User: What surface does this nanobody cover on its target, a Nudix hydrolase domain-containing protein?

Target: MSDSQPQEVVAQPRTAAGVLFFDEDDRVLLVKPTYKPGWEIPGGYLHAGETPSEGAAREVKEELGITPPIGRLLVADWAPHPTEGDKLLFVFDGGVLPAHELDRIAVDQVEVGGYAFHTTAQLDELLIPRLARRVDAACAARTRSETVYLEHGATRP

Starting binder: EVQLVESGGGLVQAGGSLRLSCAASGFTFSLNIMGWYRQAPGKQRVVVASINAGGSTYYANSVKGRFTISRDNAKNTVYLQMNSLKPEDTAVYYCARIPDGDLGRRASWGQGTQVTVSS

Computed backbone of the complex, before any changes:
């Protein structure tokens, strides 16, 4: 019999939250990072002590300069990254942005160089594949008034 | 604490070359995107080049074919080889560490090194 037990290692994923905003034509708001060629959605890592919805709201304020209501959860995605390790990502419904919020958007210009609304048909050319799958799944969940669980941006069988 | 220290800037004649270095500490260097930005007087800081953990690179159109970004993970150092320099390349050059994530994008910055290209 062993005189000691190995200490159990538990998962400690990095946790992030993002938000989908739409226009009146159901196009999705994407942000353009300055440091790479692809597009992303608004969002970022949670700080210690934040809930995912609180982190999402803070990141939207930091990146877009606005504080719109953040709605219900659309996606929870377990999606480890080869260089960042375990990750759990949440995507919330930000709804259609009204004109007064659009008029107030102010991107930071250093890390986020701009934003635009894009159709869901454009996602595969603008986003990395797993982010494209995650956003597609979130849009479908929104249409069906559901929340879905994903792994690497994909549903499980 | 993340620290990024640039070196290798200076005055150089048009058509010349410089190699910038950025020594990094306070994070797992091999797991992060490293980049070079520049800021000309009166203009915003803009990306010049980046290199991800796997070695894939990105270049601004204005520097493609002239500049080369590289990394040495054993020395925690990222480099920018700048060839065929033009007066338009005159700027303060900043090293950046960028977390590689779908939703994480807050860069850490060095103090900058001046590059001046005379005609």
């Amino acid at each position: 019999m062993s005189d000691s037990q190995p200490q159990e290692v538990v998962a400690q994923p990095r946790t992030a939250a993002g938000v989908l905003f739409f226009d009146e034509d159901d196009r999705v708001l994407l942000v353009k990072p300055t440091y790479k060629p692809g597009w992303e959605i608004p969002g970022g890592y949670l700080h210690a002590g934040e809930t995912p919805s609180e982190g999402a709201a803070r990141e939207v304020k930091e990146e877009l300069g606005i504080t719109p209501p953040i709605g219900r959860l659309l996606v929870a995605d377990w999606a480890p990254h080869p260089t960042e390790g375990d990750k759990l990502l949440f995507v919330f419904d930000g709804g259609v942005l009204p004109a007064h919020e659009l008029d107030r958007i102010a991107v930071d210009q250093v890390e986020v160089g701009g934003y635009a609304f894009h159709t869901t048909a454009q996602l595969d050319e603008l986003l990395i594949p797993r982010l494209a799958r995650r956003v597609d799944a979130a849009c479908a969940a929104r249409t069906r008034s559901e929340t879905v669980y994903l792994e690497h941006g994909a549903t499980r069988p | 604490e993340v620290q990024l220290v640039e070196s290798g800037g200076g005055l150089v004649q048009a058509g010349g070359s410089l190699r910038l270095s950025c020594a990094a500490s306070g994070f797992t260097f091999s797991l992060n995107i490293m980049g070079w930005y520049r800021q000309a007087p009166g203009k915003q800081r803009v990306v010049v080049a980046s290199i991800n953990a796997g070695g894939s690179t990105y270049y601004a159109n204005s520097v493609k074919g002239r500049f080369t970004i590289s990394r040495d993970n054993a020395k925690n150092t990222v480099y920018l080889q700048m060839n065929s320099l033009k007066p338009e390349d005159t700027a303060v050059y900043y090293c950046a560490r960028i977390p590689d994530g779908d939703l994480g994008r807050r860069a850490s910055w060095g103090q900058g090194t001046q590059v001046t290209v005379s005609s």

Reply: It covers a patch of target strands carrying Gly18 and Leu89, loops bearing Tyr35, Glu84 and Glu111, and the helical Arg130 and Arg134. The binder's CDR3 loop supplies most contacts. Numbering is sequential along each chain, not an antibody scheme. All structures and outcomes here are predictions, and experiments might disagree.

User: In the first trial, the binder gets alanine in place of Gly104 and histidine in place of Arg105. Harmful or helpful?

Reply: Helpful, by prediction, so this becomes the template, the best design so far on which later trials build. Arg105 formed salt bridges with target Glu40 and Glu63, which histidine only grazes. Alanine, like glycine, makes little contact. The contacts don't explain the gain.

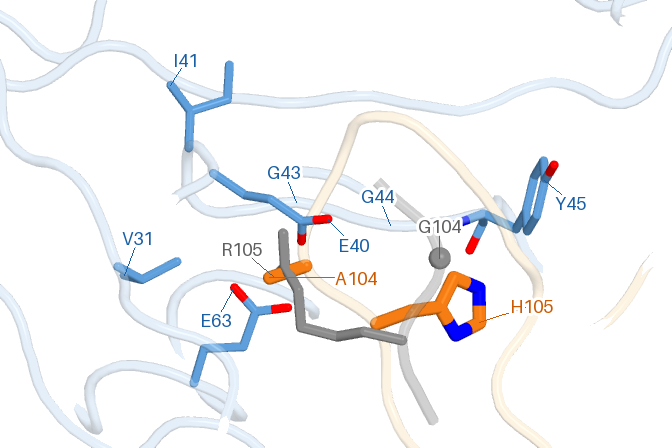
Ala104 and His105 in orange, with the old residues in gray and target Glu40, Gly44 and Glu63 in blue. In every panel, a dashed line is a polar contact in that particular model; only those that persist from model to model count as bonds in the text.

User: True or false: serine in place of Pro99, with arginine in place of His105, would cost binding.

Reply: True, much predicted binding is lost. Pro99 rested against target Tyr45 and His105 made only light contact, while the variant cannot be placed reliably. Either mutation could be responsible.

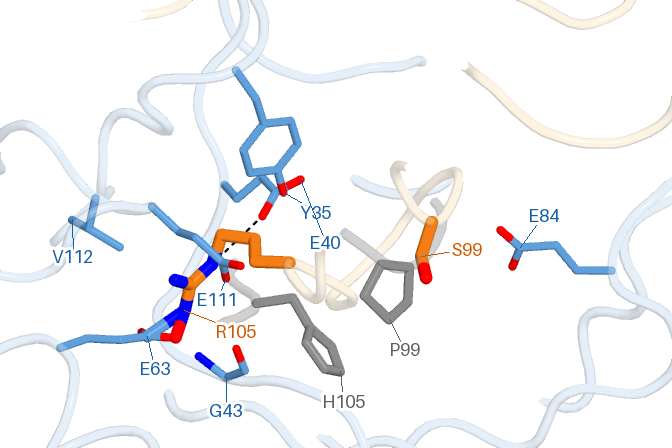
Mutations to Ser99 and Arg105, with target Tyr35, Glu40 and Glu84.

User: Explain briefly how aspartate in place of Ile33 and phenylalanine in place of Ser50 change binding.

Reply: They sharply erode predicted binding. Ile33 lay against target Tyr35, and Ser50 hydrogen-bonded to that tyrosine's backbone. No dependable pose emerges, but charge beside the ring or bulk replacing a small hydroxyl may be to blame.

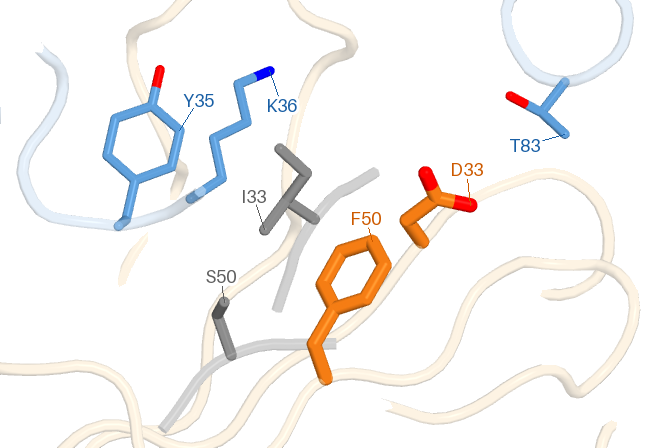
Mutations to Asp33 and Phe50, with target Tyr35 and Lys36.

User: What would you anticipate from proline in place of Leu31 and tyrosine in place of Arg106?

Reply: A steep decline in modelled binding. Leu31 touched target Thr83 and Glu84, and Arg106 paired with target Glu62. The new contacts are uncertain, though tyrosine cannot form that salt bridge and proline may distort CDR1.

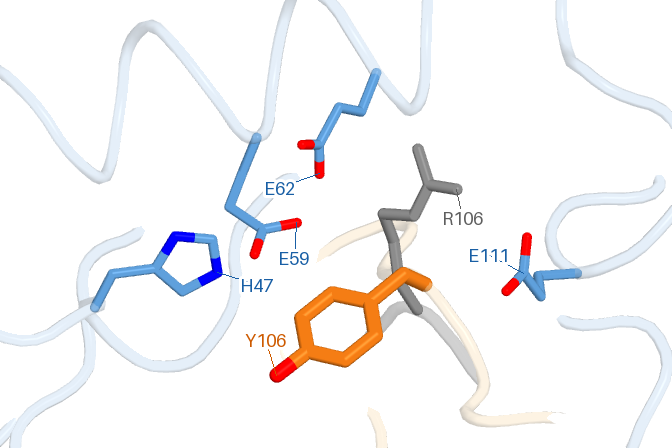
The mutation to Tyr106, overlaid on the template's pose, with target Glu59 and Glu62.

User: Would alanine in place of Asp100 and arginine in place of Asp102 be preferred over the template?

Reply: No, the template is predicted to bind better. Asp102 formed salt bridges with target Arg130 and Arg134, whereas arginine brings a like charge near Arg134. That probably outweighs Ala100's contacts with target Tyr45 and Glu84, where Asp100 had little hold. Binder Ala107 also loses its packing against target Glu111.

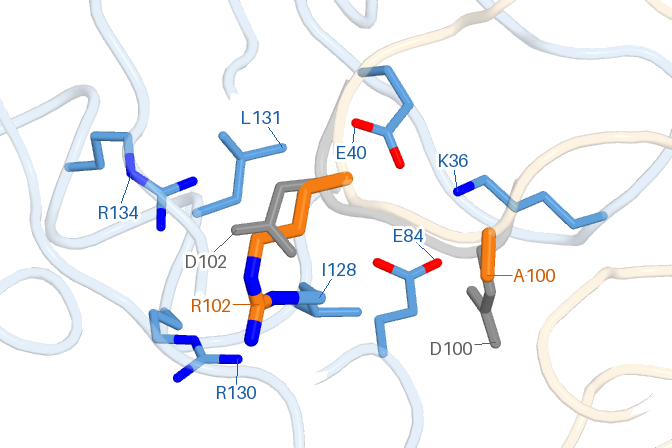
Mutations to Ala100 and Arg102, with target Glu84, Arg130 and Arg134.

User: Is serine in place of Ala104, with tyrosine in place of Arg106, harmful or helpful?

Reply: Very harmful, by prediction, leaving no trustworthy pose. Ala104 only brushed the target, so losing Arg106's salt bridge to target Glu62 is a plausible cause, though not an isolated one.

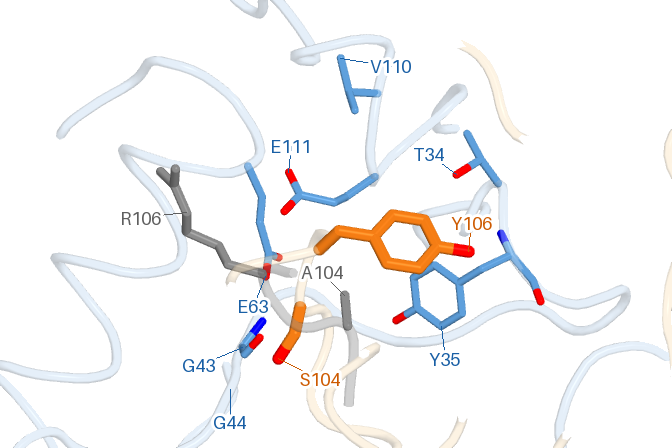
Mutations to Ser104 and Tyr106, overlaid on the template's pose, with target Tyr35, Gly44 and Glu111.

User: True or false: lysine in place of Asp102 and tyrosine in place of Ala104 would cost binding.

Reply: True, computed binding falls heavily. The variant's placement is unresolved, but lysine reverses the charge that paired with target Arg130 and Arg134, and tyrosine adds bulk where alanine hardly made contact.

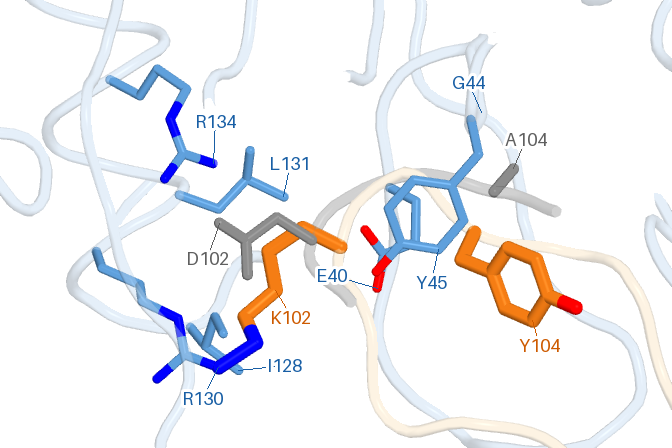
Mutations to Lys102 and Tyr104, with target Gly44, Arg130 and Arg134.

User: How do tyrosine in place of Ser50 and tryptophan in place of Asp102 change binding?

Reply: They severely erode predicted binding, and no clear pose remains. Large rings probably cannot reproduce serine's hydrogen bond to target Tyr35 or aspartate's pairing with the target arginines.

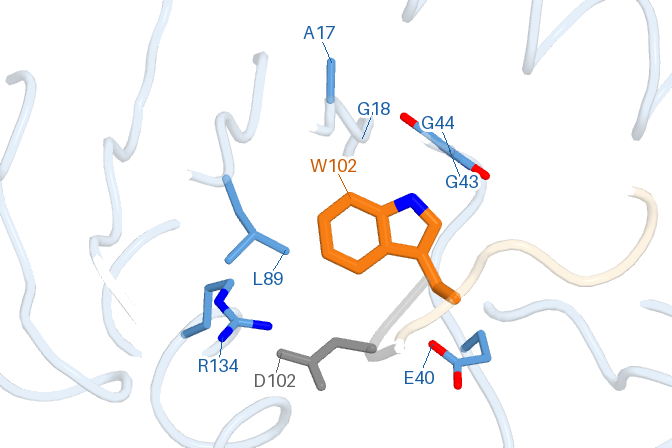
The mutation to Trp102, with target Gly18, Leu89 and Arg134.

User: What would you expect from tyrosine in place of Ala104 and leucine in place of His105?

Reply: A predicted decline. Replacing two lightly engaged residues, Tyr104 meets target Gly44 and Leu105 meets target Val31 and Pro33. However, binder Asp100 nears the like-charged target Glu84, and binder Gln44 loses its hydrogen bond to target Asp108. Those costs may exceed the value of the new packing.

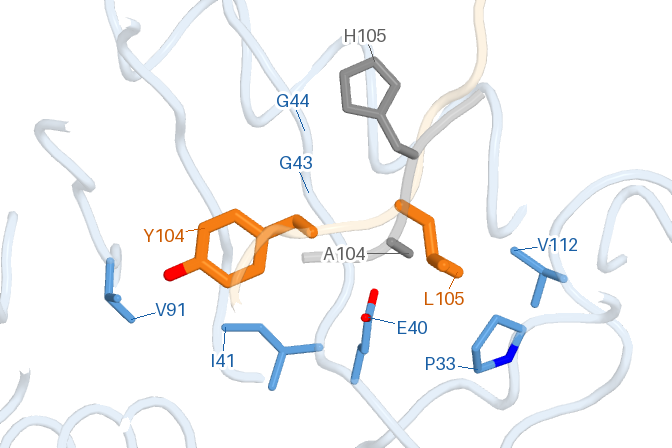
Mutations to Tyr104 and Leu105, with target Pro33 and Gly44.

User: Would arginine in place of His105 and alanine in place of Arg106 beat the template?

Reply: No, the template has better computed binding. Alanine cannot keep the salt bridge to target Glu62, and the pose is too uncertain to show whether Arg105 adds to histidine's faint contacts.

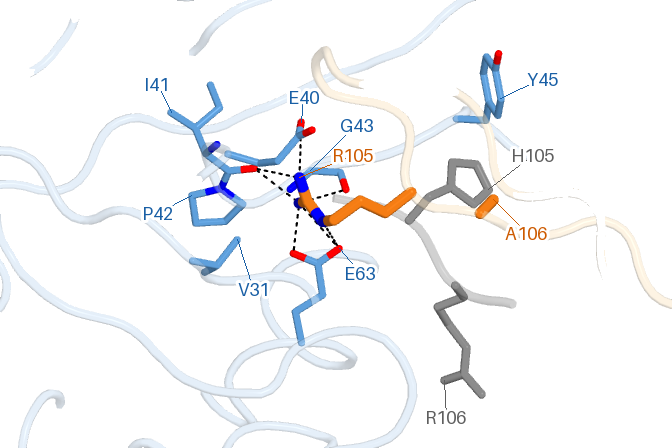
Mutations to Arg105 and Ala106, with target Glu40, Tyr45 and Glu63.

User: Is isoleucine in place of Leu103, with arginine in place of His105, harmful or helpful?

Reply: Harmful, as modelled. Leu103 nestled among target Ala16, Ala17, Gly18, Ile41 and Leu89. Isoleucine branches nearer the backbone and may fit less well, but there is no reliable pose, and Arg105 could also contribute.

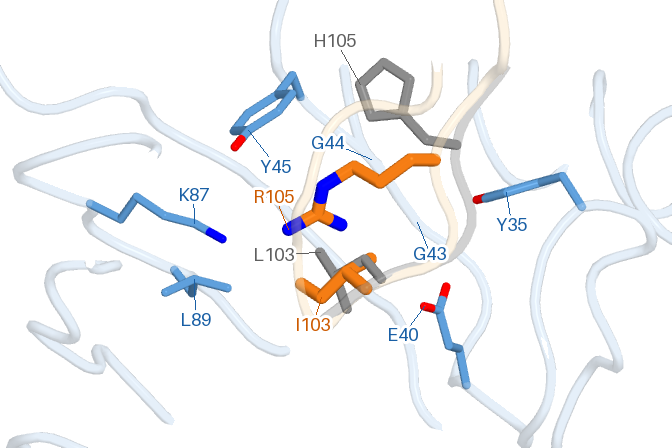
Mutations to Ile103 and Arg105, with target Glu40, Gly44 and Leu89.

User: True or false: leucine in place of Ile33 and glutamate in place of Gly101 would cost binding.

Reply: True, the predicted loss is large. Ile33 contacted target Tyr35, while Gly101 skimmed target Lys36, Glu40 and Lys87. The new arrangement is unclear; perhaps the loop needs glycine's flexibility, or the tyrosine suits isoleucine's shape.

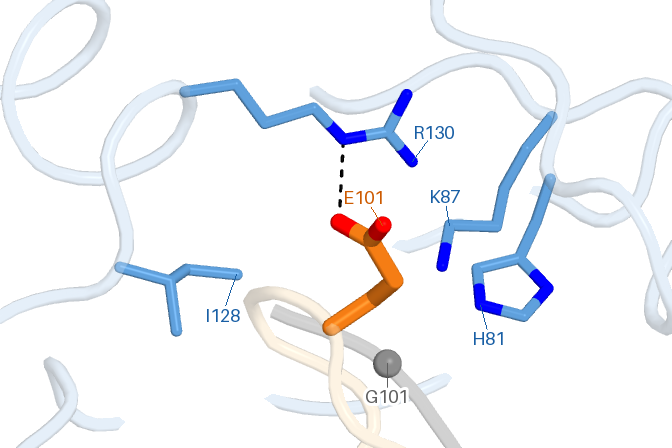
The mutation to Glu101, with target His81, Lys87 and Arg130.

User: Explain how aspartate in place of Ile33 and leucine in place of Ile98 change binding.

Reply: They greatly weaken modelled binding, with no settled pose. Both isoleucines leaned on target Tyr35. Burying a carboxylate there would likely be costly, which fits both trials containing Asp33.

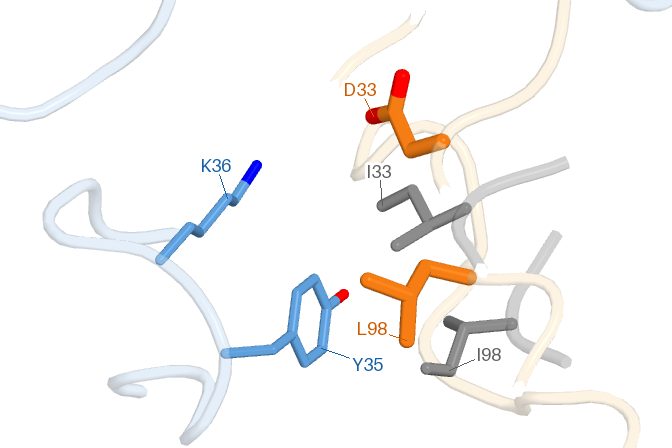
Mutations to Asp33 and Leu98, with target Tyr35 and Lys36.

User: What would you anticipate from arginine in place of His105 and tyrosine in place of Arg106?

Reply: A large predicted decline. His105's light contacts and Arg106's bridge to target Glu62 give way to an undetermined interface. This fares worse than pairing Arg105 with Ala106, suggesting that tyrosine's bulk costs something beyond the lost charge.

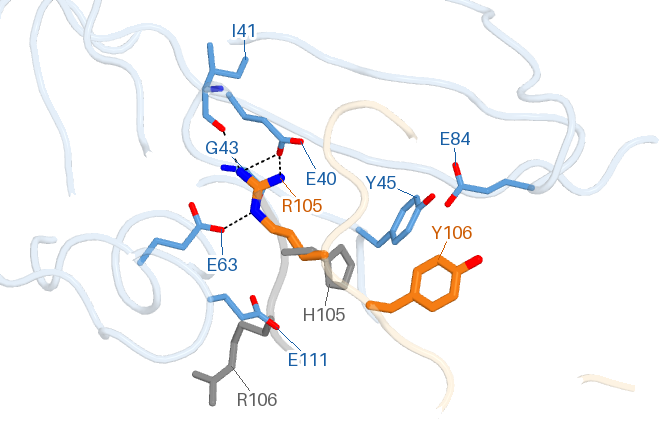
Mutations to Arg105 and Tyr106, with target Glu40, Tyr45 and Glu63.

User: Would serine in place of Pro99 and phenylalanine in place of Ala107 be preferred over the template?

Reply: Yes, this variant is predicted to bind far better and becomes the template. Ser99 trades proline's contact with target Tyr45 for a hydrogen bond to target Glu84. Phe107 loses alanine's backbone hydrogen bond to target Glu111 but lies against both that residue and target Tyr35.

Binder His105 now hydrogen-bonds to target Glu111, and binder Asp100 gains a salt bridge to target Lys36, though it also nears the acidic target Glu40. Aromatic packing and new polar bonds may both help, so neither mutation earns sole credit.

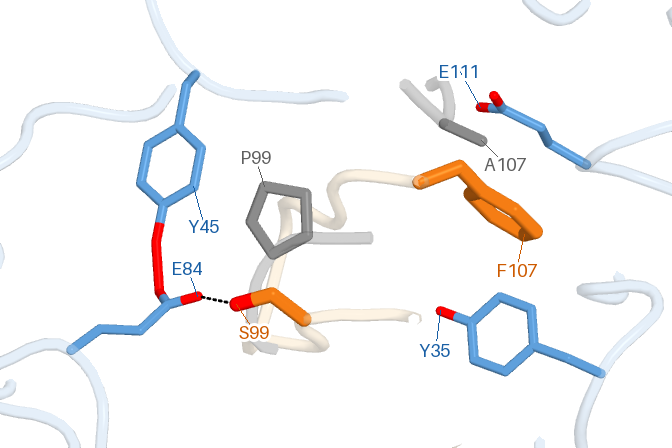
Mutations to Ser99 and Phe107, with target Tyr35, Glu84 and Glu111.

User: Is methionine in place of Ser50, with glutamate in place of Asp102, harmful or helpful?

Reply: Very harmful to predicted binding. Ser50 engaged target Tyr35, and Asp102 held target Arg130 and Arg134; their replacements cannot be located with confidence. Glutamate keeps the charge, so its extra length or methionine's bulk may be the trouble.

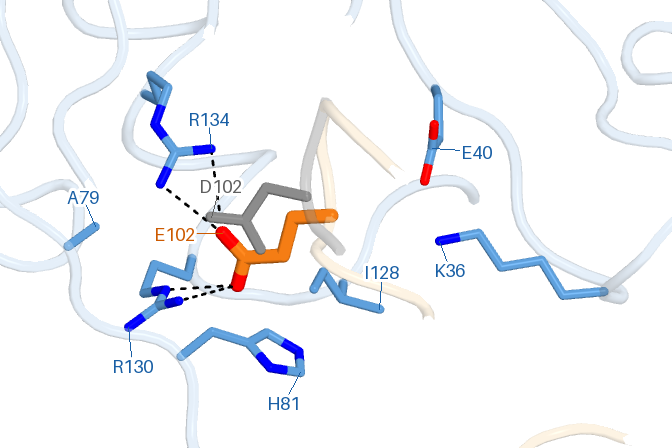
The mutation to Glu102, with target Arg130 and Arg134.

User: True or false: aspartate in place of Tyr58 and glutamine in place of Leu103 would cost binding.

Reply: False; it gains predicted binding and becomes the template. Tyr58 covered target Tyr35, Lys36 and Pro37, while aspartate scarcely reaches that loop. Gln103 gives up leucine's contacts with target Gly18 and Gly44 but keeps those with Ile41 and Leu89. It adds hydrogen bonds to target Arg134 and the Phe90 backbone, and its own backbone bonds to target Glu40. An amide may suit this partly polar pocket, although the trial doesn't separate the mutations.

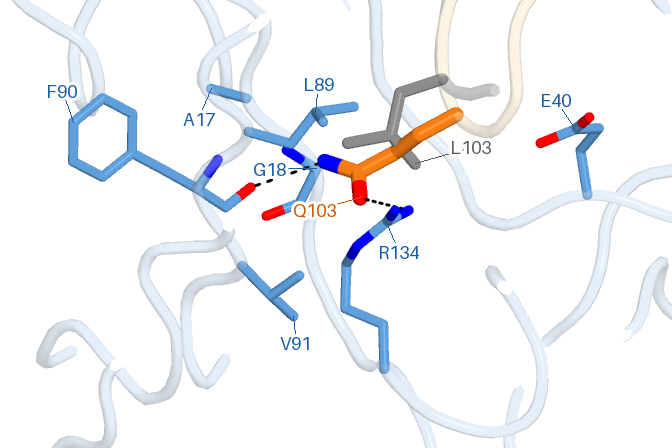
The mutation to Gln103, with target Leu89, Phe90 and Arg134.

User: How do leucine in place of Ile98 and asparagine in place of Ser99 change binding?

Reply: They sharply erode computed binding. Leu98 still touches target Tyr35, and Asn99 still hydrogen-bonds to target Glu84. However, binder Asp100 loses its hold on target Tyr35, and binder Tyr37 stops packing against target Thr34. Small changes in shape may shift other residues, though these contacts only partly explain so large a drop.

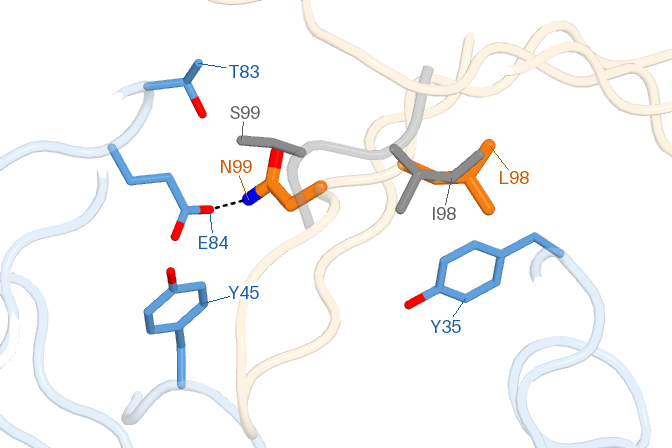
Mutations to Leu98 and Asn99, with target Tyr35 and Glu84.

User: Which design is best overall?

Reply: The one carrying Asp58, Ser99, Gln103, Ala104, His105 and Phe107. It is predicted to bind far better than the start, with a confidently modelled interface.

Its sequence: EVQLVESGGGLVQAGGSLRLSCAASGFTFSLNIMGWYRQAPGKQRVVVASINAGGSTDYANSVKGRFTISRDNAKNTVYLQMNSLKPEDTAVYYCARISDGDQAHRFSWGQGTQVTVSS

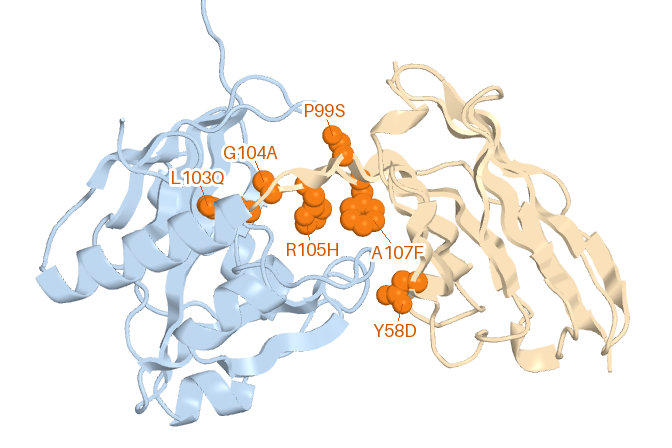
The whole final complex, with the target pale blue, the binder pale orange and side chains that differ from the start as orange spheres.

User: What does this target want from a binder?

Reply: The predictions favor surrounding target Tyr35 with the binder's nonpolar Ile33, Ile98 and Phe107, plus hydrogen bonds from Ser50, Asp100 and His105. They favor aspartate at binder position 102, facing target Lys87, Arg130 and Arg134, and a side chain at 103 that both packs and hydrogen-bonds. Small residues suit binder positions 99, 101 and 104. Arginine suits 106, where it pairs with target Glu84 in the final design.

Mutations came in pairs, so each single-position preference is an inference. With that caution, the predictions favor a binder that avoids negative charge at 33, bulk at 50 or 104, tyrosine at 106, a return to arginine at 105, and replacement of Asp102, particularly by a positive residue that would face the target's arginines.